# Fitting a Minibinder to the Strands and Loops of Imm1

A binder that covers a protein surface strips water from it, so buried polar groups need new partners while nonpolar groups need a close fit. The site on Imm1, an immunity protein from Pedobacter, posed both problems, since its strands and loops mixed charged, polar and hydrophobic residues.

Target sequence: MKLYFDHWNKNRDEGSEIEINSTNVNDIPSYLKRLNQKEFTQISINEKNSSLMIGGGNKSYVCTFIVGDNEQYFNLVNVKNNSNDDVEVVTGGQGGIFEQRIVVELPLALEAMQYYILNGEKKPELVWDED

Starting binder, 70 residues in three helices: MRRRLRRRIRRYLYFQLRARPKPPDDDALDFAFDLLDILDEDGDDEEVRELKEKIRELIRRYEEVKEEEQ

Here is the predicted structure of the unmutated complex.
């Protein structure tokens, strides 16, 4: 299981990849928490047949679970938000406009990430919407 | 190594195409064109062609939003 994180310097992504293991697993949440929609805008946690990708930072995150060789994508749903407003989120170093329904705050993004690190799966108590 | 690069590009493209684009800065356009060049060097198979078409779609969307801003 590997963590990728980005690091933008103008048009260059100087990000890196690290192995997740028993010596560093408790430090992995810090990579999500440092996302700031500027130079740190995206992480992914990768296994052989699945991944969890999280973009954004500060108060706005988009969390996508991916199964197979990028054939199925599932977005984490913000079930407490009935607004139809759009939200600007920087992912992959570039700003985009997402519907607020798939934009979550840090606690929910953390919950999805921690479950995925332990189990390699979507957390079943959370709501996911297939794209 | 080649598979990891293509996977990173595909995931980058997912977010960029999933969102409605904002007007890009020059750095965003430069990065998109650089991805086309990187993919040309990586191969000429069906996956490379698919990824390049997604990048061309992203560039088309960027150009449309730039025109609307003006």
């Amino acid at each position: 299981m590997k963590l990728y994180f980005d690091h933008w310097n103008k048009n260059r992504d100087e990000g890196s990849e690290i192995e997740i293991n028993s010596t560093n697993v408790n430090d992995i949440p810090s990579y999500l928490k440092r996302l700031n929609q500027k130079e740190f805008t995206q992480i992914s946690i990768n296994e052989k047949n699945s991944s969890l990708m999280i973009g954004g930072g500060n108060k706005s995150y988009v969390c996508t679970f991916i199964v197979g060789d990028n054939e199925q994508y599932f977005n984490l749903v913000n079930v407490k938000n009935n607004s139809n407003d759009d939200v600007e989120v920087v992912t992959g170093g570039q700003g985009g406009i997402f519907e607020q329904r798939i934009v979550v705050e840090l606690p929910l993004a953390l919950e999805a990430m921690q479950y995925y690190i332990l189990n390699g799966e979507k957390k079943p108590e959370l709501v996911w919407d297939e794209d | 190594m080649r598979r990891r690069l293509r996977r990173r590009i595909r995931r980058y493209l997912y977010f960029q195409l999933r969102a409605r684009p904002k007007p890009p800065d020059d750095d965003a356009l430069d990065f998109a064109f650089d991805l086309l060049d990187i993919l040309d060097e990586d191969g000429d198979d069906e996956e490379v062609r698919e990824l390049k078409e997604k990048i061309r779609e992203l560039i088309r969307r960027y150009e449309e939003v730039k025109e609307e801003e003006q």

Every structure and outcome here was computed, and no affinity was measured. At each step a script made substitutions in the parent, the best design so far, and only a predicted improvement was carried forward.

## Step 1: R20H

Arg20, in the binder's first loop, formed a salt bridge with target Asp86 and lay against Ile97, their backbones hydrogen-bonded. Following R20H, the binder was predicted to bind less tightly. Histidine kept only the backbone bond, probably because its shorter, mostly neutral side chain could not match arginine's reach and chemistry.

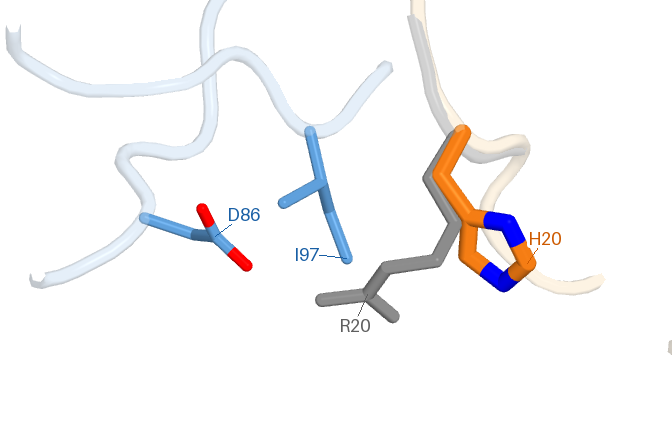
R20H, with the old side chain gray, the new one orange, and target residues Asp86 and Ile97 blue. Only one of the repeated predictions is pictured each time, with dashes for its possible hydrogen bonds; only those that persist from model to model count as bonds in the text.

## Step 2: Y12H

Binder Tyr12, in helix 1, rested on target Gly92. With Y12H, the design likely ranked alongside the parent. Histidine only grazed Gly92, and binder Phe15 lost touch with target Phe98. New contacts may have compensated: binder Arg8 hydrogen-bonded to target Tyr4, and binder Gln16 met target Gln94.

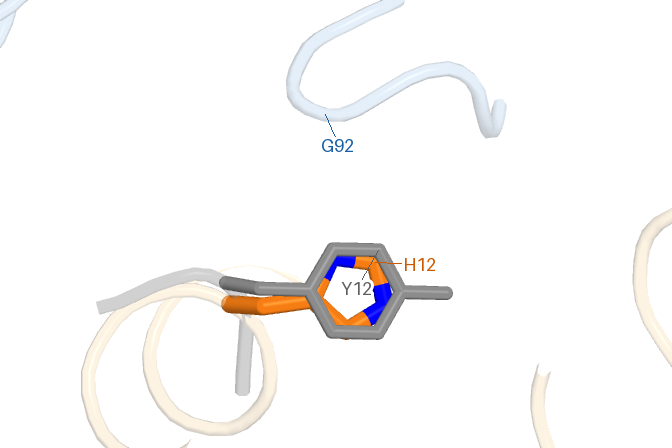
Y12H beside target Gly92.

## Step 3: R20K

R20K kept a positive charge where the binder's arginine met target Asp86 and Ile97. The model indicated a weaker interface. Lysine preserved the local contacts, but in helix 2, binder Asp27 left target Lys10 and Asn11, and binder Ala28 left target Gln94. Charge alone seemed insufficient, and arginine may have helped seat the neighboring helix.

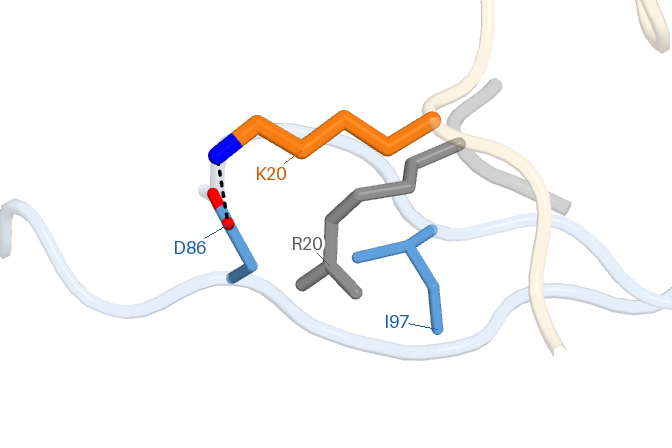
R20K with target Asp86 and Ile97.

## Step 4: K22V

Lys22, in the same binder loop, lay along target Glu88, Gly95 and Ile97 and formed a salt bridge with the glutamate. Given K22V, the model expected improved binding, and this design became the parent.

Valine gave up the salt bridge but kept those neighbors and added Gly96, while binder Gln16 met target Gln94. An exposed ion pair often contributes little because water competes for both charges, so a compact nonpolar group plausibly suited this glycine-rich stretch better.

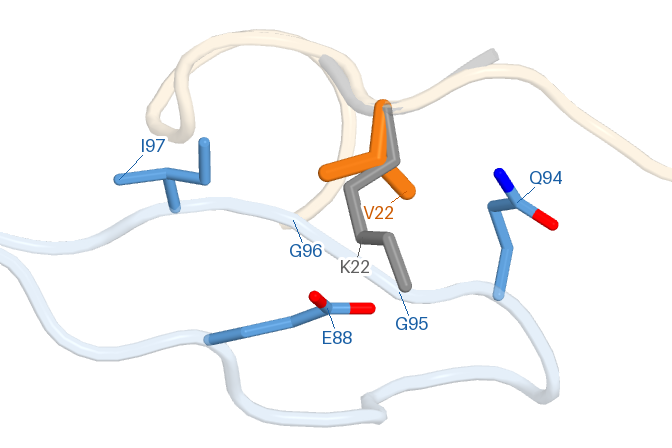
K22V with target Glu88, Gln94, Gly95, Gly96 and Ile97.

## Step 5: P24L

The binder's loop residue Pro24 only brushed target Gln94. Following P24L, looser binding was predicted. Leucine settled against Gln94, which also gained hydrogen bonds from binder Tyr12 and Tyr62. These added contacts did not explain the decline; perhaps the loop needed proline's rigidity.

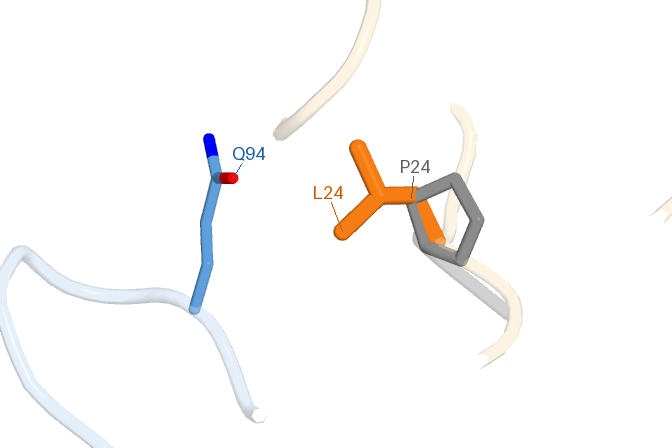
P24L beside target Gln94.

## Step 6: R10E and F31W

Binder Arg10, in helix 1, touched target Asn70, and binder Phe31, in helix 2, leaned on target Trp8. With R10E and F31W, the design likely ranked below the parent. Both contacts persisted, Glu10 added a hydrogen bond to Asn70, and binder Arg4 moved against target Glu17. Either the charge reversal or the larger ring could have been responsible.

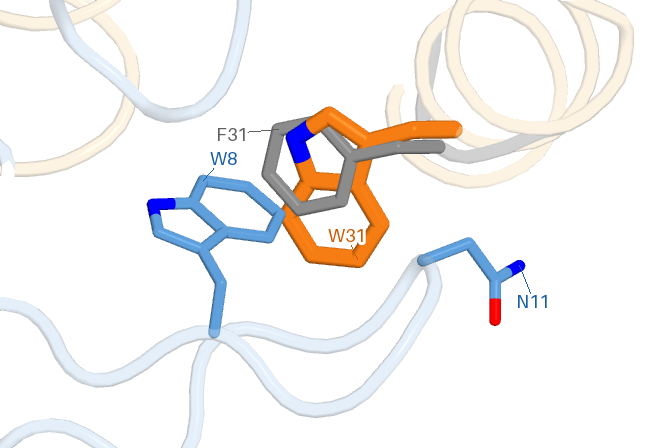
F31W with target Trp8 and Asn11.

## Step 7: F15Y

Phe15 projected from the binder's first helix among target Gln42, Met53, Gly55, Val62, Thr91 and Phe98. According to the model, F15Y strengthened the interface, and it joined K22V in the parent.

Tyrosine kept most of that packing, exchanging Gly55 for Thr64, and hydrogen-bonded to Thr64 and the backbones of Met53 and Val62. Its hydroxyl probably satisfied polar groups that phenylalanine had merely covered. Nearby, binder Gln16 gained a hydrogen bond to target Thr91, while binder Val22 withdrew from target Glu88.

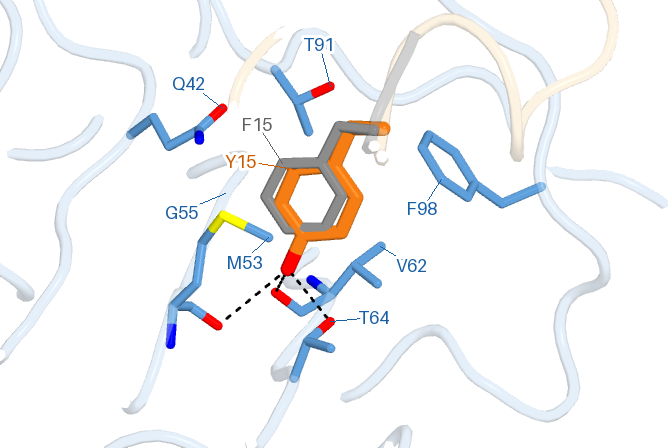
F15Y among target Gln42, Met53, Gly55, Val62, Thr64, Thr91 and Phe98.

## Step 8: R4E

Binder Arg4, early in helix 1, paired with target Glu17 but sat near the positive Lys2. Given R4E, binding was expected to be unaltered. Glutamate lost the salt bridge and faced a like charge in Glu17, but the repulsion from Lys2 was gone. The original attraction and repulsion may have largely cancelled.

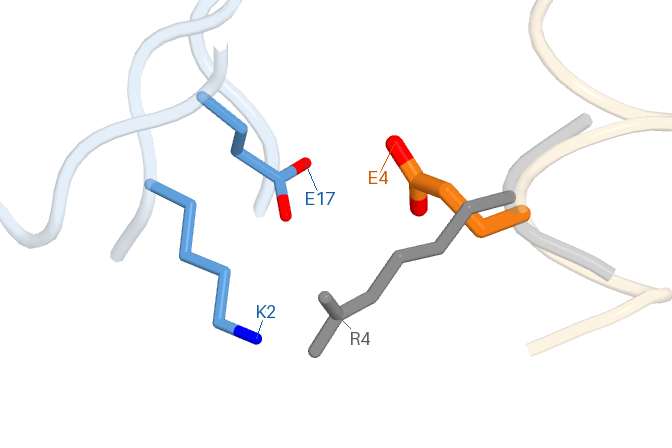
R4E with target Lys2 and Glu17.

## Step 9: R11Q and F31Y

In the parent's first helix, Arg11 hydrogen-bonded to target Ser51 and Asn70 and lay across Met53 and Ile66. Binder Phe31 touched target Trp8. Following R11Q and F31Y, tighter binding was predicted, and both were carried forward.

Gln11 stayed against Met53 and hydrogen-bonded instead to target Ser44 and Asn46, while Tyr31 remained on Trp8. The shorter, neutral amide may have matched those polar strand residues better, but neither substitution was tested alone.

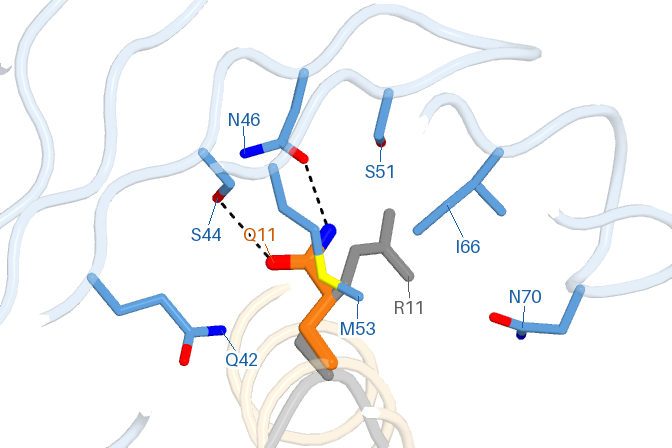
R11Q among target Gln42, Ser44, Asn46, Ser51, Met53, Ile66 and Asn70.

## Step 10: R4E

In the new parent, Arg4 lay against target Glu17 in a salt bridge, still near Lys2. With R4E, the binder likely stood level with the parent. This time glutamate bridged to Lys2 while remaining against Glu17, apparently exchanging one mix of attraction and repulsion for another.

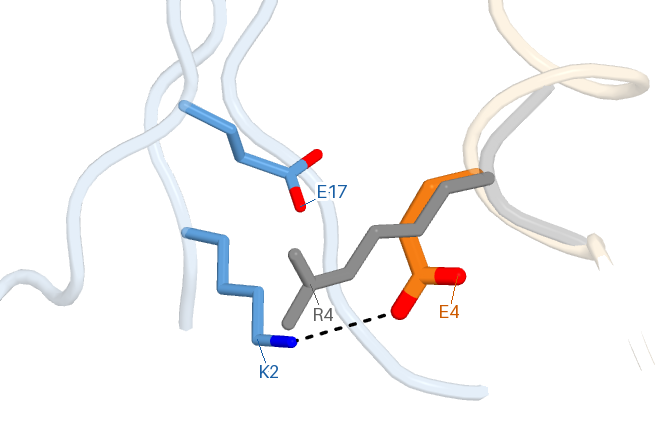
R4E beside target Lys2 and Glu17.

## Step 11: R18K

Binder Arg18, at the end of helix 1, formed salt bridges with target Glu99 and Asp131. The model indicated that R18K left the interface about as strong. Lysine kept the Asp131 bridge and lost the other, a loss perhaps offset by new contact with target Ile102.

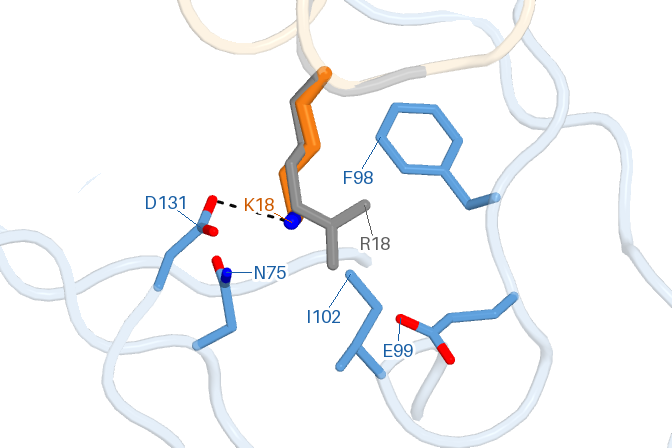
R18K with target Asn75, Phe98, Glu99, Ile102 and Asp131.

## Step 12: D42E

Asp42, in the binder's second helix, had no lasting contact with the target. Given D42E, the model expected similar binding. Glutamate found no partner either, as seemed reasonable for a small change away from the interface.

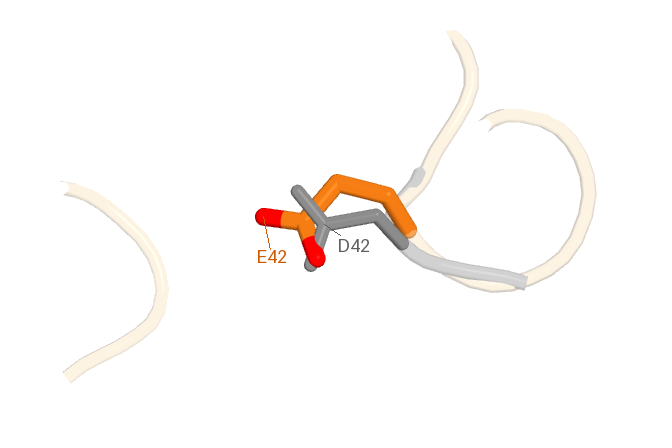
D42E, with no target residue near enough to be drawn.

## Step 13: R18K and D25T

Binder Arg18 bridged target Glu99 and Asp131, while Asp25 in the binder's loop grazed target Gln94. Following R18K and D25T, the design was predicted to bind about as tightly as the parent. Lys18 held only Asp131. The Thr25 backbone hydrogen-bonded to Gln94, but binder Gln16 and Val22 lost their contacts with it, suggesting an even trade.

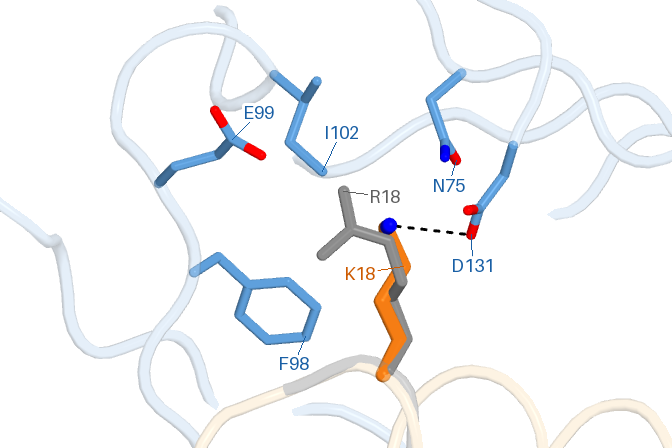
R18K near target Glu99, Ile102 and Asp131.

## Step 14: R4E and Y62W

Binder Arg4 sat by target Lys2 and Glu17, and binder Tyr62, in helix 3, touched target Gln94. With R4E and Y62W, the design likely ranked alongside the parent. Glu4 again paired with Lys2, and tryptophan stayed on Gln94. Binder Arg8 gained a salt bridge to Glu17 and binder Gln16 a hydrogen bond to the Gln94 backbone, without evident net benefit.

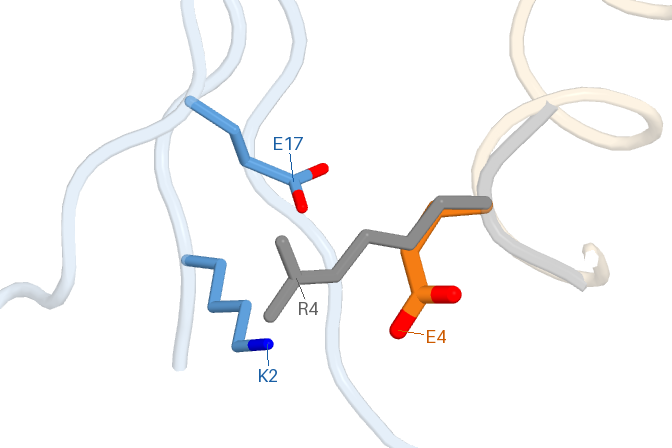
R4E near target Lys2 and Glu17.

## Step 15: R18F

R18F put an aromatic ring where the binder's arginine paired with target Glu99 and Asp131. In the model, it weakened the interface greatly.

The binder adopted a different pose, with Phe18 against target Trp8 and Asp13 and its backbone hydrogen-bonded to Tyr4. Binder Tyr14 lost its hydrogen bond to target Asn75, and binder Arg7 its salt bridge to target Glu17. Since lysine had been tolerated, a positive charge at position 18 probably helped fix the helix in place.

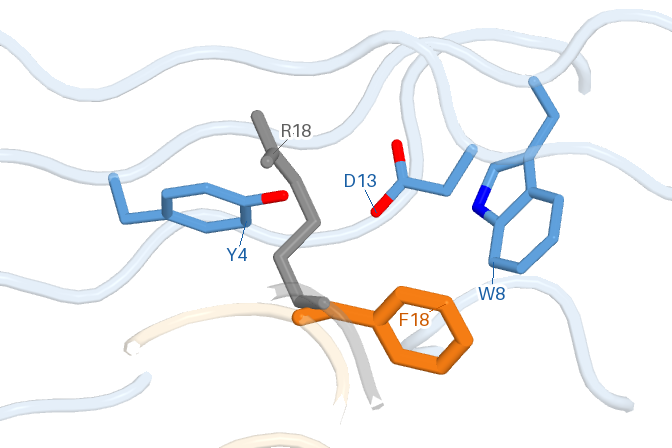
R18F, with the old binder laid onto the new pose, beside target Tyr4, Trp8 and Asp13.

## Step 16: D25T

Binder Asp25, which only skimmed target Gln94, was next replaced alone. Given D25T, no real change in binding was expected. The backbones of binder Thr25 and Pro23 hydrogen-bonded to Gln94 as binder Gln16 and Val22 released it. The loop seemed to have comparable ways of holding this residue.

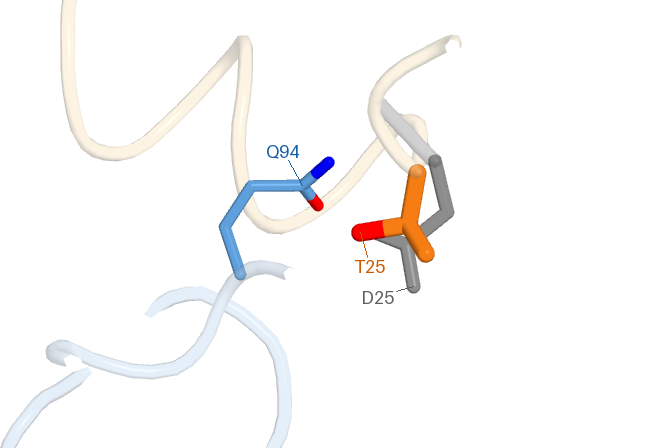
D25T beside target Gln94.

## Step 17: R18K and I55T

Binder Arg18 engaged target Glu99 and Asp131, whereas Ile55, in the binder's third helix, had no regular target partner. Following R18K and I55T, predicted binding roughly matched the parent's. Lys18 again met target Asp131 and Ile102, and Thr55 stayed out of the interface, supporting the inference that either cation could serve at position 18.

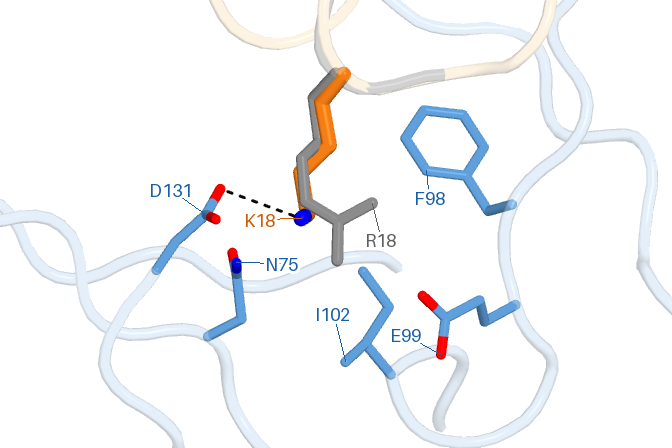
R18K beside target Glu99, Ile102 and Asp131.

## Step 18: E69A

Glu69, near the binder's C-terminus, made no consistent contact with the target. With E69A, the design likely ranked level with the parent. Alanine made none either, so this charge appeared dispensable.

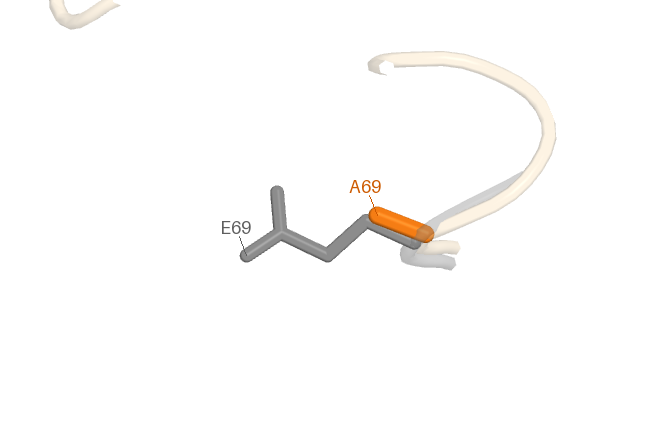
E69A, with no target residue close enough to show.

## Step 19: R4L and Y15R

Binder Arg4 paired with target Glu17, and binder Tyr15 was hydrogen-bonded among target Met53, Val62 and Thr64. The model indicated that R4L and Y15R together weakened the interface.

Leu4 scarcely reached Glu17. Arg15 kept tyrosine's hydrogen-bond partners and added target Gln42. Elsewhere, binder Arg7 traded target Glu17 for the Glu47 backbone and binder Val22 gained packing, while binder Tyr12 left target Gly92 and binder Gln16 lost a hydrogen bond to target Thr91. Burying a charge in place of a ring may have been costly, although the leucine's effect could not be separated.

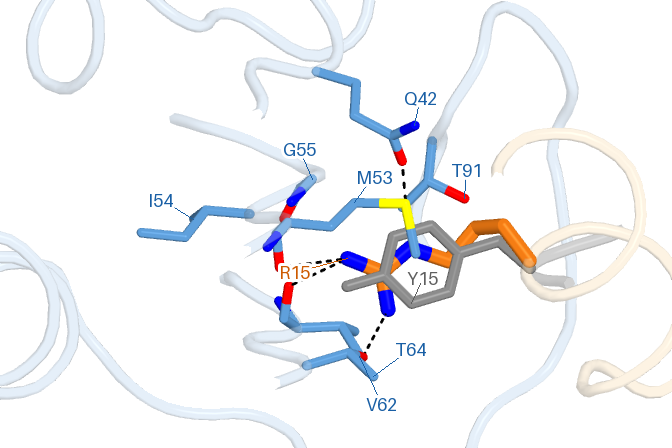
Y15R among target Gln42, Met53, Ile54, Gly55, Val62, Thr64 and Thr91.

## The design with R11Q, F15Y, K22V and F31Y

The best design was the one produced in step 9. It ranked far above the start, and its interface was predicted with confidence.

Final sequence: MRRRLRRRIRQYLYYQLRARPVPPDDDALDYAFDLLDILDEDGDDEEVRELKEKIRELIRRYEEVKEEEQ

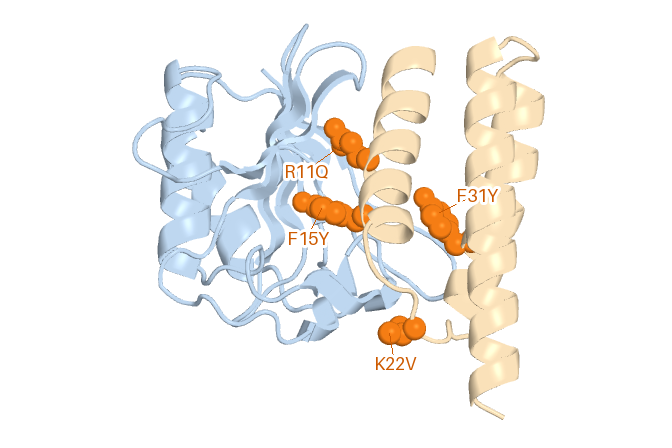
The final complex, with the target pale blue, the binder pale orange, and side chains that differ from the start as orange spheres.

The predictions favored an interface carried by the binder's first helix and the loop after it. Position 15 did best with tyrosine, whose ring and hydroxyl suited the pocket around target Met53, Val62 and Thr64, while binder Tyr14, never varied, packed and hydrogen-bonded alongside. Position 18 called for arginine or lysine facing target Asp131. In the loop, the preferences were arginine at 20, by target Asp86 and Ile97, and a compact valine at 22. Binder Gln11 and Tyr31 were favored as a pair, placing an amide by target Ser44 and Asn46 and a ring on target Trp8.

Charge reversal at binder position 4 and the substitutions away from the interface made little predicted difference. The changes to avoid were, above all, an uncharged ring at 18, along with histidine or lysine at 20, leucine in place of Pro24, and the combinations R10E with F31W and R4L with Y15R.